# Side-chain changes in a minibinder against a DUF1330 protein

The target is a DUF1330 domain-containing protein from Bacteroidota.

Target sequence: MEPNTSERLYITLLLFVKGGKENVFLEYEAAVLPILPKYNGMLHYRIRPEQTAYIQPKEDVPYEIHLVSFASDTDFDNYRQDPERQQYTPLFQESVEKIVLVKGHIMS

Starting binder sequence: EEEEERERRRLRRYLLIVVRVALRLLRESDIGDGVREREVEEEDEEGEVRVRFVIIIANGNVLF

Predicted structure:
Amino acid sequence: MEPNTSERLYITLLLFVKGGKENVFLEYEAAVLPILPKYNGMLHYRIRPEQTAYIQPKEDVPYEIHLVSFASDTDFDNYRQDPERQQYTPLFQESVEKIVLVKGHIMS
Amino acid sequence: EEEEERERRRLRRYLLIVVRVALRLLRESDIGDGVREREVEEEDEEGEVRVRFVIIIANGNVLF
């Protein structure tokens, strides 16, 4: 049996960015994504979906989709609590309208 | 090399499952802006990827 693969935590984020705040969001990402390796985190996908699903007046399509993993749930908790990462919370709050966060494990 | 290809395929399938379910739940959730949690178990069409996850929907004022 191998606990490494069964213990890995996968985080999927659907990130909905406020109109006109995309550069603030990108600044946030540039600051926080490089912190992932400090907590055994890995960025697997960073996707900007096409506008083909756009329907005004509301965008139902996330601005970005991320798939990230951590070696453990504890590593993810520590990443969230990282003091450097938390200094950038104002950029997140200025730029992000909502998120969908999915915590999951792959079982086979 | 085969193991790396298999892992990459698993992650892609995992992402597709998760995004599909998350978007469906987001559309079905007509609540205001609270935090909503739901446990889900799913399989891909081939039954090769089985997943268990918790979905959290939150507005941008909720810290993660």
């Amino acid at each position: 049996m191998e606990p490494n693969t069964s213990e890995r935590l996968y985080i999927t984020l659907l990130l909905f960015v406020k109109g006109g705040k995309e550069n603030v969001f990108l600044e946030y990402e540039a600051a926080v994504l490089p912190i992932l390796p400090k907590y055994n985190g890995m960025l697997h996908y960073r996707i900007r979906p096409e506008q083909t699903a756009y329907i005004q007046p509301k965008e139902d399509v996330p601005y970005e989709i991320h798939l990230v993993s951590f070696a453990s749930d504890t590593d993810f908790d520590n990443y969230r609590q990282d003091p450097e990462r938390q200094q950038y919370t104002p950029l997140f709050q200025e730029s992000v309208e909502k998120i969908v966060l999915v915590k999951g494990h792959i079982m086979s | 090399e085969e193991e790396e290809e298999r892992e990459r395929r698993r992650l892609r399938r995992y992402l597709l499952i998760v995004v599909r379910v998350a978007l469906r739940l987001l559309r079905e959730s007509d609540i205001g802006d609270g935090v909503r949690e739901r446990e889900v178990e799913e399989e891909d069409e081939e039954g090769e990827v089985r997943v268990r996850f918790v979905i959290i929907i939150a507005n941008g004022n909720v810290l993660f």

All structures and outcomes here are computed predictions, and none comes from an experiment.

Step 1. The starting binder, the first parent, receives p.Leu26Tyr and p.Val54Thr. Leu26, in its first helix, touches target Phe16, Lys98 and Val100; Val54, in its second strand, forms a backbone hydrogen bond with target Lys103. Does the variant retain less predicted affinity than the parent? Prediction: No, it holds more and becomes the parent. Tyr26 keeps those neighbours and hydrogen-bonds to target Asp60, while Thr54 preserves the backbone bond. The tyrosine hydroxyl plausibly helps, though neither change is tested alone.

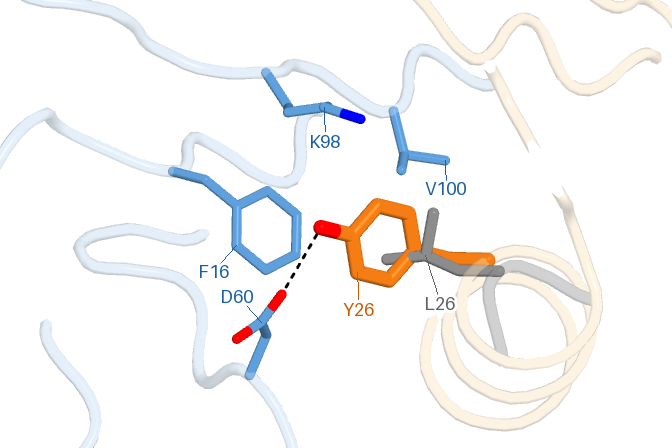
Binder change p.Leu26Tyr, with the old side chain gray, the new one orange, and target Phe16, Asp60, Lys98 and Val100 blue. Throughout, dashed lines are the polar contacts of just the one model drawn; the text goes by what most predictions agree on, which may be fewer bonds.

Step 2. Binder loop residue Phe64 rests against target Ile99 and Leu101. After p.Phe64Gln, is the binder expected to attach better? Prediction: No, about as before, so the parent stays. Gln64 instead meets target Phe92 and hydrogen-bonds to Thr89, perhaps compensating for the lost hydrophobic contacts.

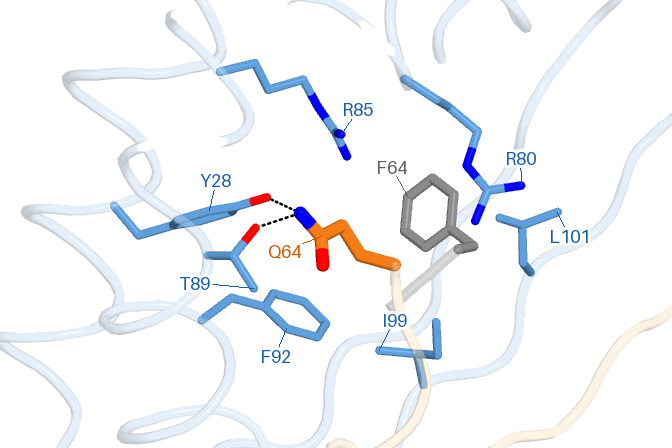
The p.Phe64Gln change beside target Thr89, Phe92, Ile99 and Leu101.

Step 3. Binder Arg27, in the helix, forms a salt bridge with target Glu59, and strand residue Arg52 touches target Met107. Are p.Arg27Lys and p.Arg52Thr together predicted to strengthen or weaken binding? Prediction: To weaken it, and both are dropped. These interactions disappear, although Thr52 keeps the backbone bond to target His105. The shorter side chains may lack the necessary reach.

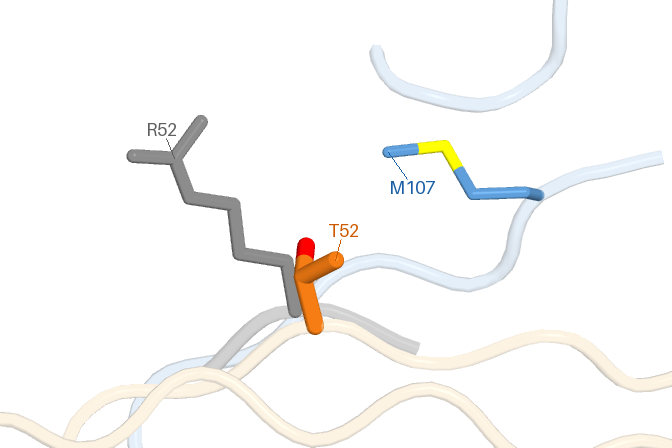
The p.Arg52Thr change beside target Met107.

Step 4. Phe53, on the binder strand, contacts target Val102. Does the p.Phe53Met variant retain less modelled affinity than the parent? Prediction: No, it holds more, and Met53 is carried forward. It also contacts target Val102, so the contacts leave the gain unexplained. A flexible chain may fit this space better than a rigid ring.

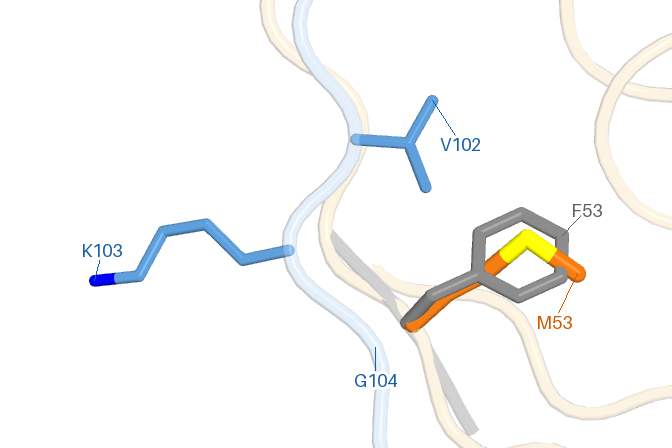
The p.Phe53Met change near target Val102, Lys103 and Gly104.

Step 5. Binder Thr54 pairs with the backbone of target Lys103. After p.Thr54Asp, is attachment predicted to improve? Prediction: No, the binder attaches less well, and Thr54 stays. The backbone bond persists, and binder Leu23 gains contact with target Pro62. Aspartate's poor strand-forming tendency may outweigh any attraction to the lysine.

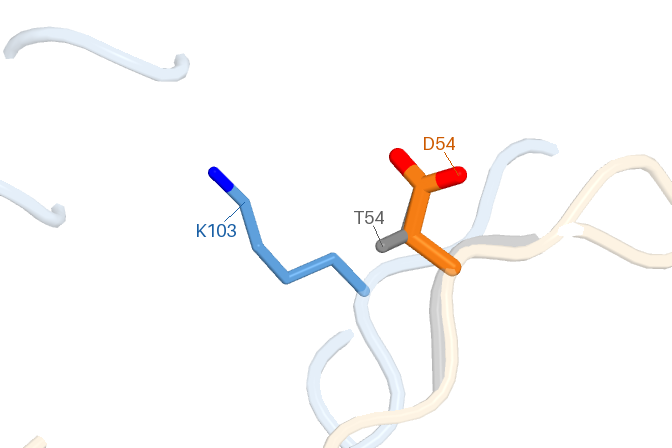
The p.Thr54Asp change beside target Lys103.

Step 6. Binder strand residue Asn59 grazes target Glu97, Lys98 and Ile99, while loop residue Leu63 touches target Thr89. Do p.Asn59Asp and p.Leu63Phe strengthen or weaken predicted binding? Prediction: Neither; it stays about the same, and the parent is kept. Asp59 meets target Lys98, and Phe63 lies among target Tyr28, Arg85, Gln86, Thr89 and Phe92. The changes may offset each other, or each may matter little.

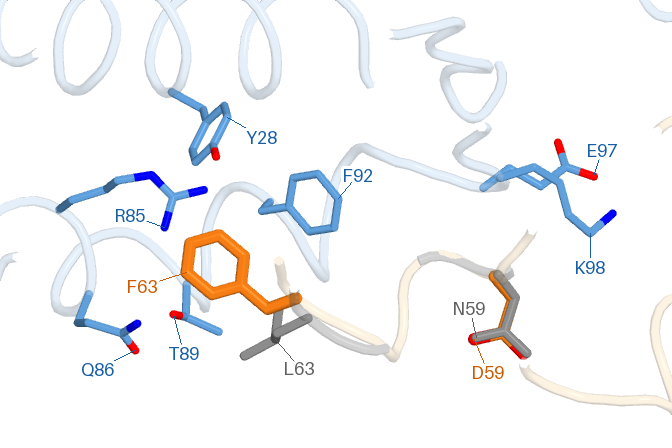
The p.Leu63Phe and p.Asn59Asp changes with target Tyr28, Arg85, Gln86, Thr89, Phe92 and Lys98.

Step 7. Binder Leu63, next to target Thr89, undergoes p.Leu63Asn. Is the variant expected to retain less affinity? Prediction: No, it retains about the same, and Leu63 stays. Asn63 hydrogen-bonds to target Tyr28, Arg85 and Thr89 and touches Phe92. These bonds may only repay the cost of taking an amide out of water.

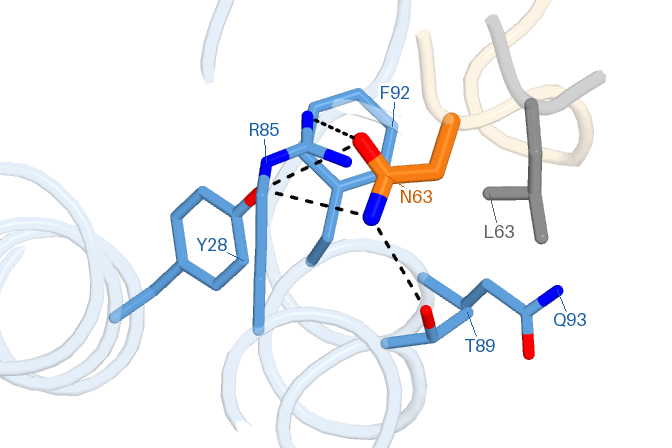
The p.Leu63Asn change among target Tyr28, Arg85, Thr89 and Phe92.

Step 8. Binder helix residue Leu23 contacts target Leu14, and strand residue Ile56 pairs with the backbone of target Leu101. After p.Leu23Glu and p.Ile56Leu, does the modelled binder attach better? Prediction: No, far less well, and both are discarded. Leu56 keeps the pairing, but Glu23 has no lasting partner. Binder Val19 loses target Ile65, and binder Tyr26 shifts from target Lys98 toward Leu14, now bonding to the backbone of Asp60. A charge on the hydrophobic face probably unsettles the helix, though Leu56 may contribute.

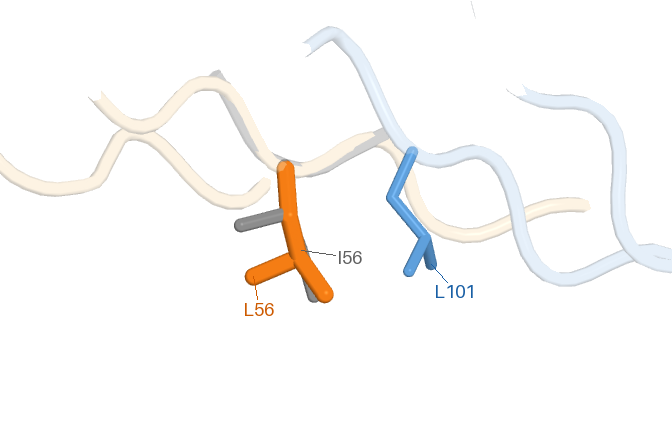
The p.Ile56Leu change beside target Leu101.

Step 9. Arg12 in the binder helix skims target Tyr45, and loop residue Ile31 leans on target Lys98. Are p.Arg12Leu and p.Ile31Ala predicted to strengthen or weaken binding? Prediction: To weaken it, so the parent stands. Leu12 settles against target Tyr45, but Ala31 scarcely reaches Lys98. Shrinking the loop side chain may cost more than the new contact supplies.

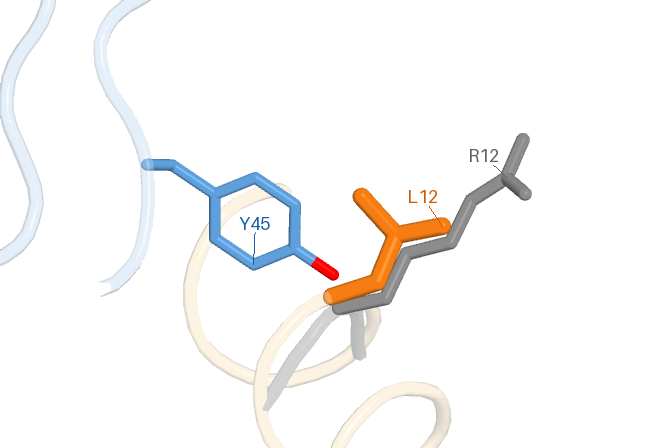
The p.Arg12Leu change beside target Tyr45.

Step 10. Binder Tyr26 hydrogen-bonds to target Asp60, and Thr54 pairs with target Lys103. Does a variant with p.Tyr26Leu and p.Thr54Asp retain less computed affinity? Prediction: Yes, it retains less and is set aside. The strand pairing survives, but the Asp60 bond goes, and binder Leu15 loses target Leu67. Since Asp54 alone is unfavorable in step 5, the cost of removing tyrosine remains uncertain.

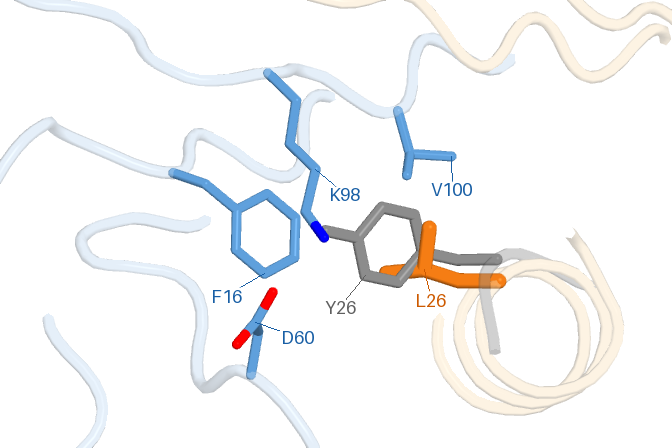
The p.Tyr26Leu change among target Phe16, Asp60, Lys98 and Val100.

Step 11. On the binder helix, Leu15 touches target Tyr45 and Leu67, and Val19 touches target Ile65. After p.Leu15Trp and p.Val19Tyr, is the binder predicted to attach better? Prediction: No, less well, and neither is kept. Trp15 adds target Ile47 and Ile65, and Tyr19 adds target Leu14, while binder Tyr14 trades target Leu67 for Gly104. The bulky rings may disturb how the helix sits despite touching more residues.

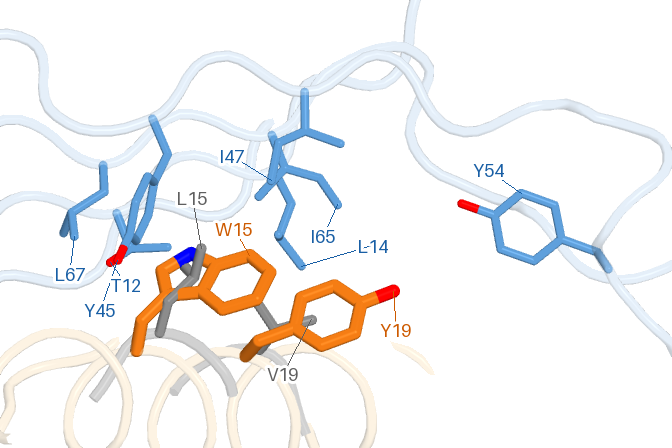
The p.Leu15Trp and p.Val19Tyr changes with target Leu14, Tyr45, Ile47, Ile65 and Leu67.

Step 12. Binder Thr54 meets target Lys103 through its backbone. Does p.Thr54Tyr strengthen or weaken modelled binding? Prediction: Neither; it is about the same, and Thr54 remains. Tyr54 makes the same bond. Tyrosine and threonine both suit strands, which may explain why this change is tolerated and aspartate is not.

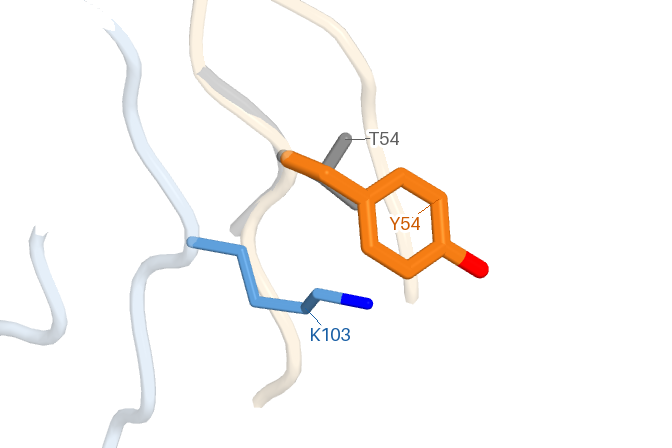
The p.Thr54Tyr change beside target Lys103.

Step 13. Binder helix residue Arg10 brushes target Ile106, Met107 and Ser108, while Leu15 sits against target Tyr45 and Leu67. Do p.Arg10Tyr and p.Leu15Asp leave less predicted affinity? Prediction: Yes, far less, and the parent stays. Tyr10 only grazes target Ser108, and Asp15 hardly reaches target Thr12. Replacing an interface leucine with a short, charged group is the likelier cause, though it is not isolated.

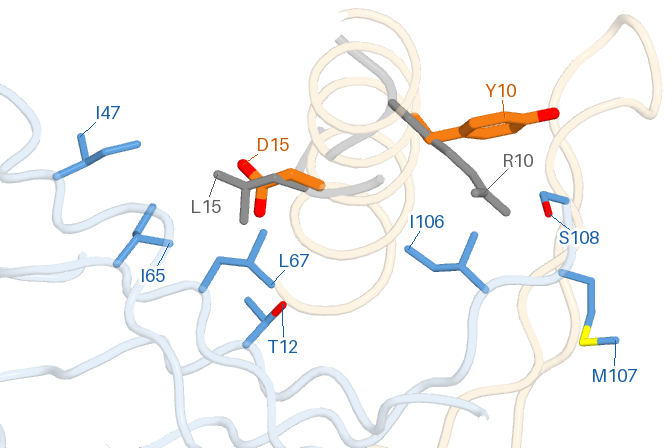
The p.Leu15Asp and p.Arg10Tyr changes with target Thr12, Leu67, Ile106, Met107 and Ser108.

Step 14. Binder Val18, in the helix, contacts target Thr12 and Val102; strand residue Arg50 touches target Met107 and bonds to its backbone. After p.Val18Met and p.Arg50Gln, is attachment expected to be better? Prediction: No, it is far poorer, and both are dropped. The new residues keep these contacts, and binder Tyr26 gains a hydrogen bond to target Lys98. The contacts do not explain the loss; crowding by methionine or removal of arginine's charge might.

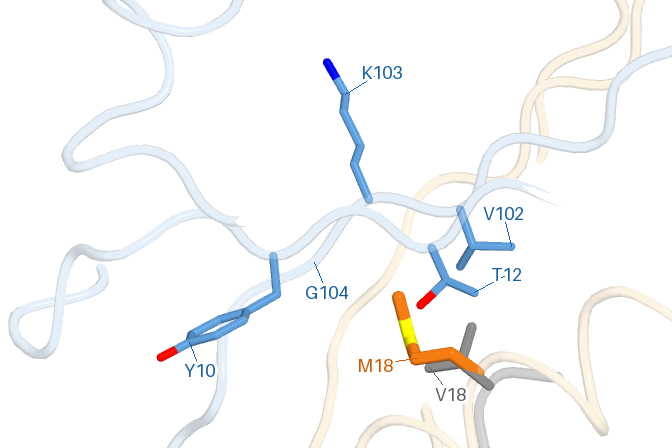
The p.Val18Met change near target Tyr10, Thr12 and Val102.

Step 15. Ala22, in the binder helix, lightly touches target Leu14, Val100 and Val102. Is p.Ala22Glu predicted to strengthen or weaken binding? Prediction: To weaken it greatly, so Ala22 stays. Glu22 presses into these hydrophobic residues, probably burying a charge where there is little room. Binder Val19 also loses target Ile65, Tyr26 loses target Phe16, and Arg27 loses its salt bridge to target Glu59.

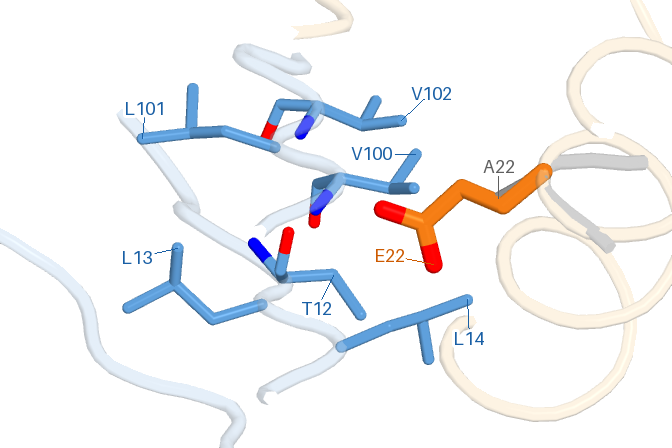
The p.Ala22Glu change among target Leu14, Val100 and Val102.

Step 16. Binder Ile56 and loop residue Gly60 make backbone bonds to target Leu101 and Glu97, respectively. With p.Ile56Lys and p.Gly60Ala, does the binder retain less computed affinity? Prediction: Yes, it retains less, and neither is adopted. Both bonds survive, and Ala60 adds contact with target Phe92, Val96 and Glu97, so the contacts offer no clear cause. The loop may need glycine's flexibility, or the strand may prefer isoleucine.

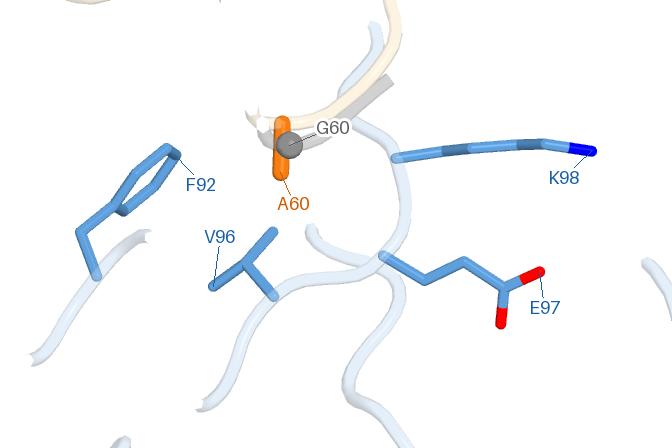
The p.Gly60Ala change near target Phe92, Val96 and Glu97.

Step 17. Glu2, in the binder's opening loop, has no persistent target contact, while Leu63 touches target Thr89. After p.Glu2Thr and p.Leu63Phe, is the binder predicted to attach better? Prediction: Yes, it attaches better and becomes the parent. Thr2 also lacks a stable partner, while Phe63 nestles among target Tyr28, Arg85, Gln86, Thr89 and Phe92. The ring plausibly fills this site, but the same contacts bring no gain alongside Asp59 in step 6, so Phe63 cannot take sole credit.

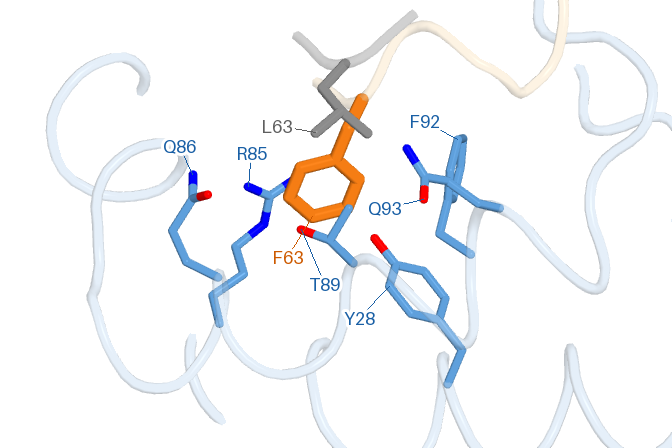
The p.Leu63Phe change among target Tyr28, Arg85, Gln86, Thr89 and Phe92.

Step 18. Binder Arg12 makes only glancing contact with target Tyr45. Does p.Arg12Ile strengthen or weaken expected binding? Prediction: Neither; it stays about level, and Arg12 remains. Ile12 is similarly peripheral, and binder Leu15 loses contact with target Tyr45. Hydrophobicity at this edge seems to offer little.

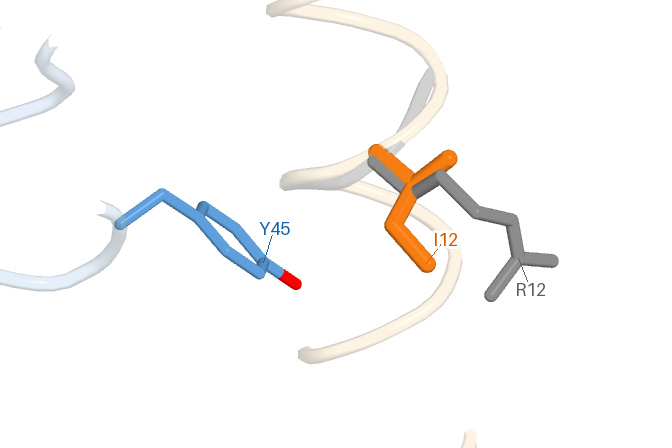
The p.Arg12Ile change beside target Tyr45.

Step 19. Binder helix residue Leu11 contacts target Tyr10, His44 and Leu67, and Phe63 occupies the site around target Tyr28. Do p.Leu11Met and p.Phe63Tyr leave less predicted affinity? Prediction: No, about the same, and the parent is kept. Both new residues preserve the old contacts, and Tyr63 adds hydrogen bonds to target Tyr28 and the Arg85 backbone. As in step 7, such bonds may merely replace those made with water.

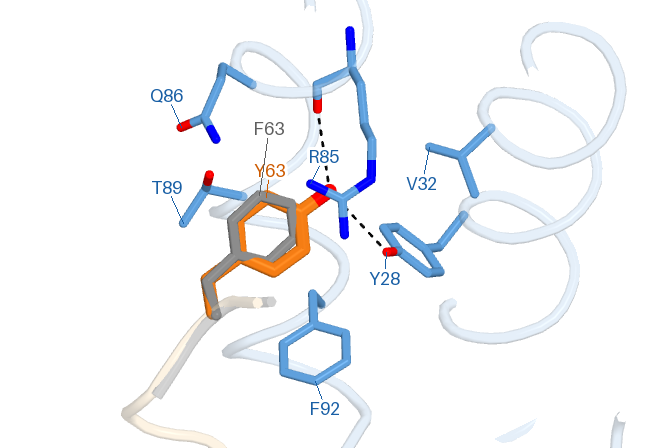
The p.Phe63Tyr change among target Tyr28, Arg85, Thr89 and Phe92.

The best design overall comes from step 17. It carries p.Glu2Thr, p.Leu26Tyr, p.Phe53Met, p.Val54Thr and p.Leu63Phe, and is predicted to bind far better than the start, with a confidently modelled interface.

Final binder sequence: ETEEERERRRLRRYLLIVVRVALRLYRESDIGDGVREREVEEEDEEGEVRVRMTIIIANGNVFF

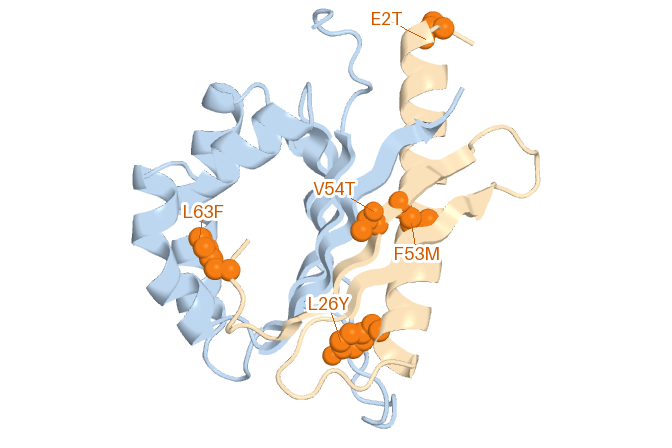
The final complex, with the target pale blue, the binder pale orange and side chains that differ from the start as orange spheres.

Against this target, the predictions favor a binder helix with a hydrophobic face of modest bulk: Leu11, Tyr14, Leu15, Val18, Val19, a small Ala22 and Leu23. At its end, Tyr26 and Arg27 supply polar partners for target Asp60 and Glu59, and nearby Ile31 covers target Lys98. Variants with acidic residues at binder positions 15, 22 or 23 fare far worse, and those with extra bulk at 15, 18 or 19 also lose ground, although only position 22 is tested alone.

The predictions also favor a binder strand, positions 50 to 58, whose backbone pairs with the target from Met107 to Ile99. It does best with methionine at 53 and a strand-friendly threonine or tyrosine at 54, where aspartate is best avoided. In the following loop, the best design keeps Gly60 and places an aromatic ring at 63. Polar side chains at 63 and 64 are tolerated, but their added hydrogen bonds bring no clear predicted gain.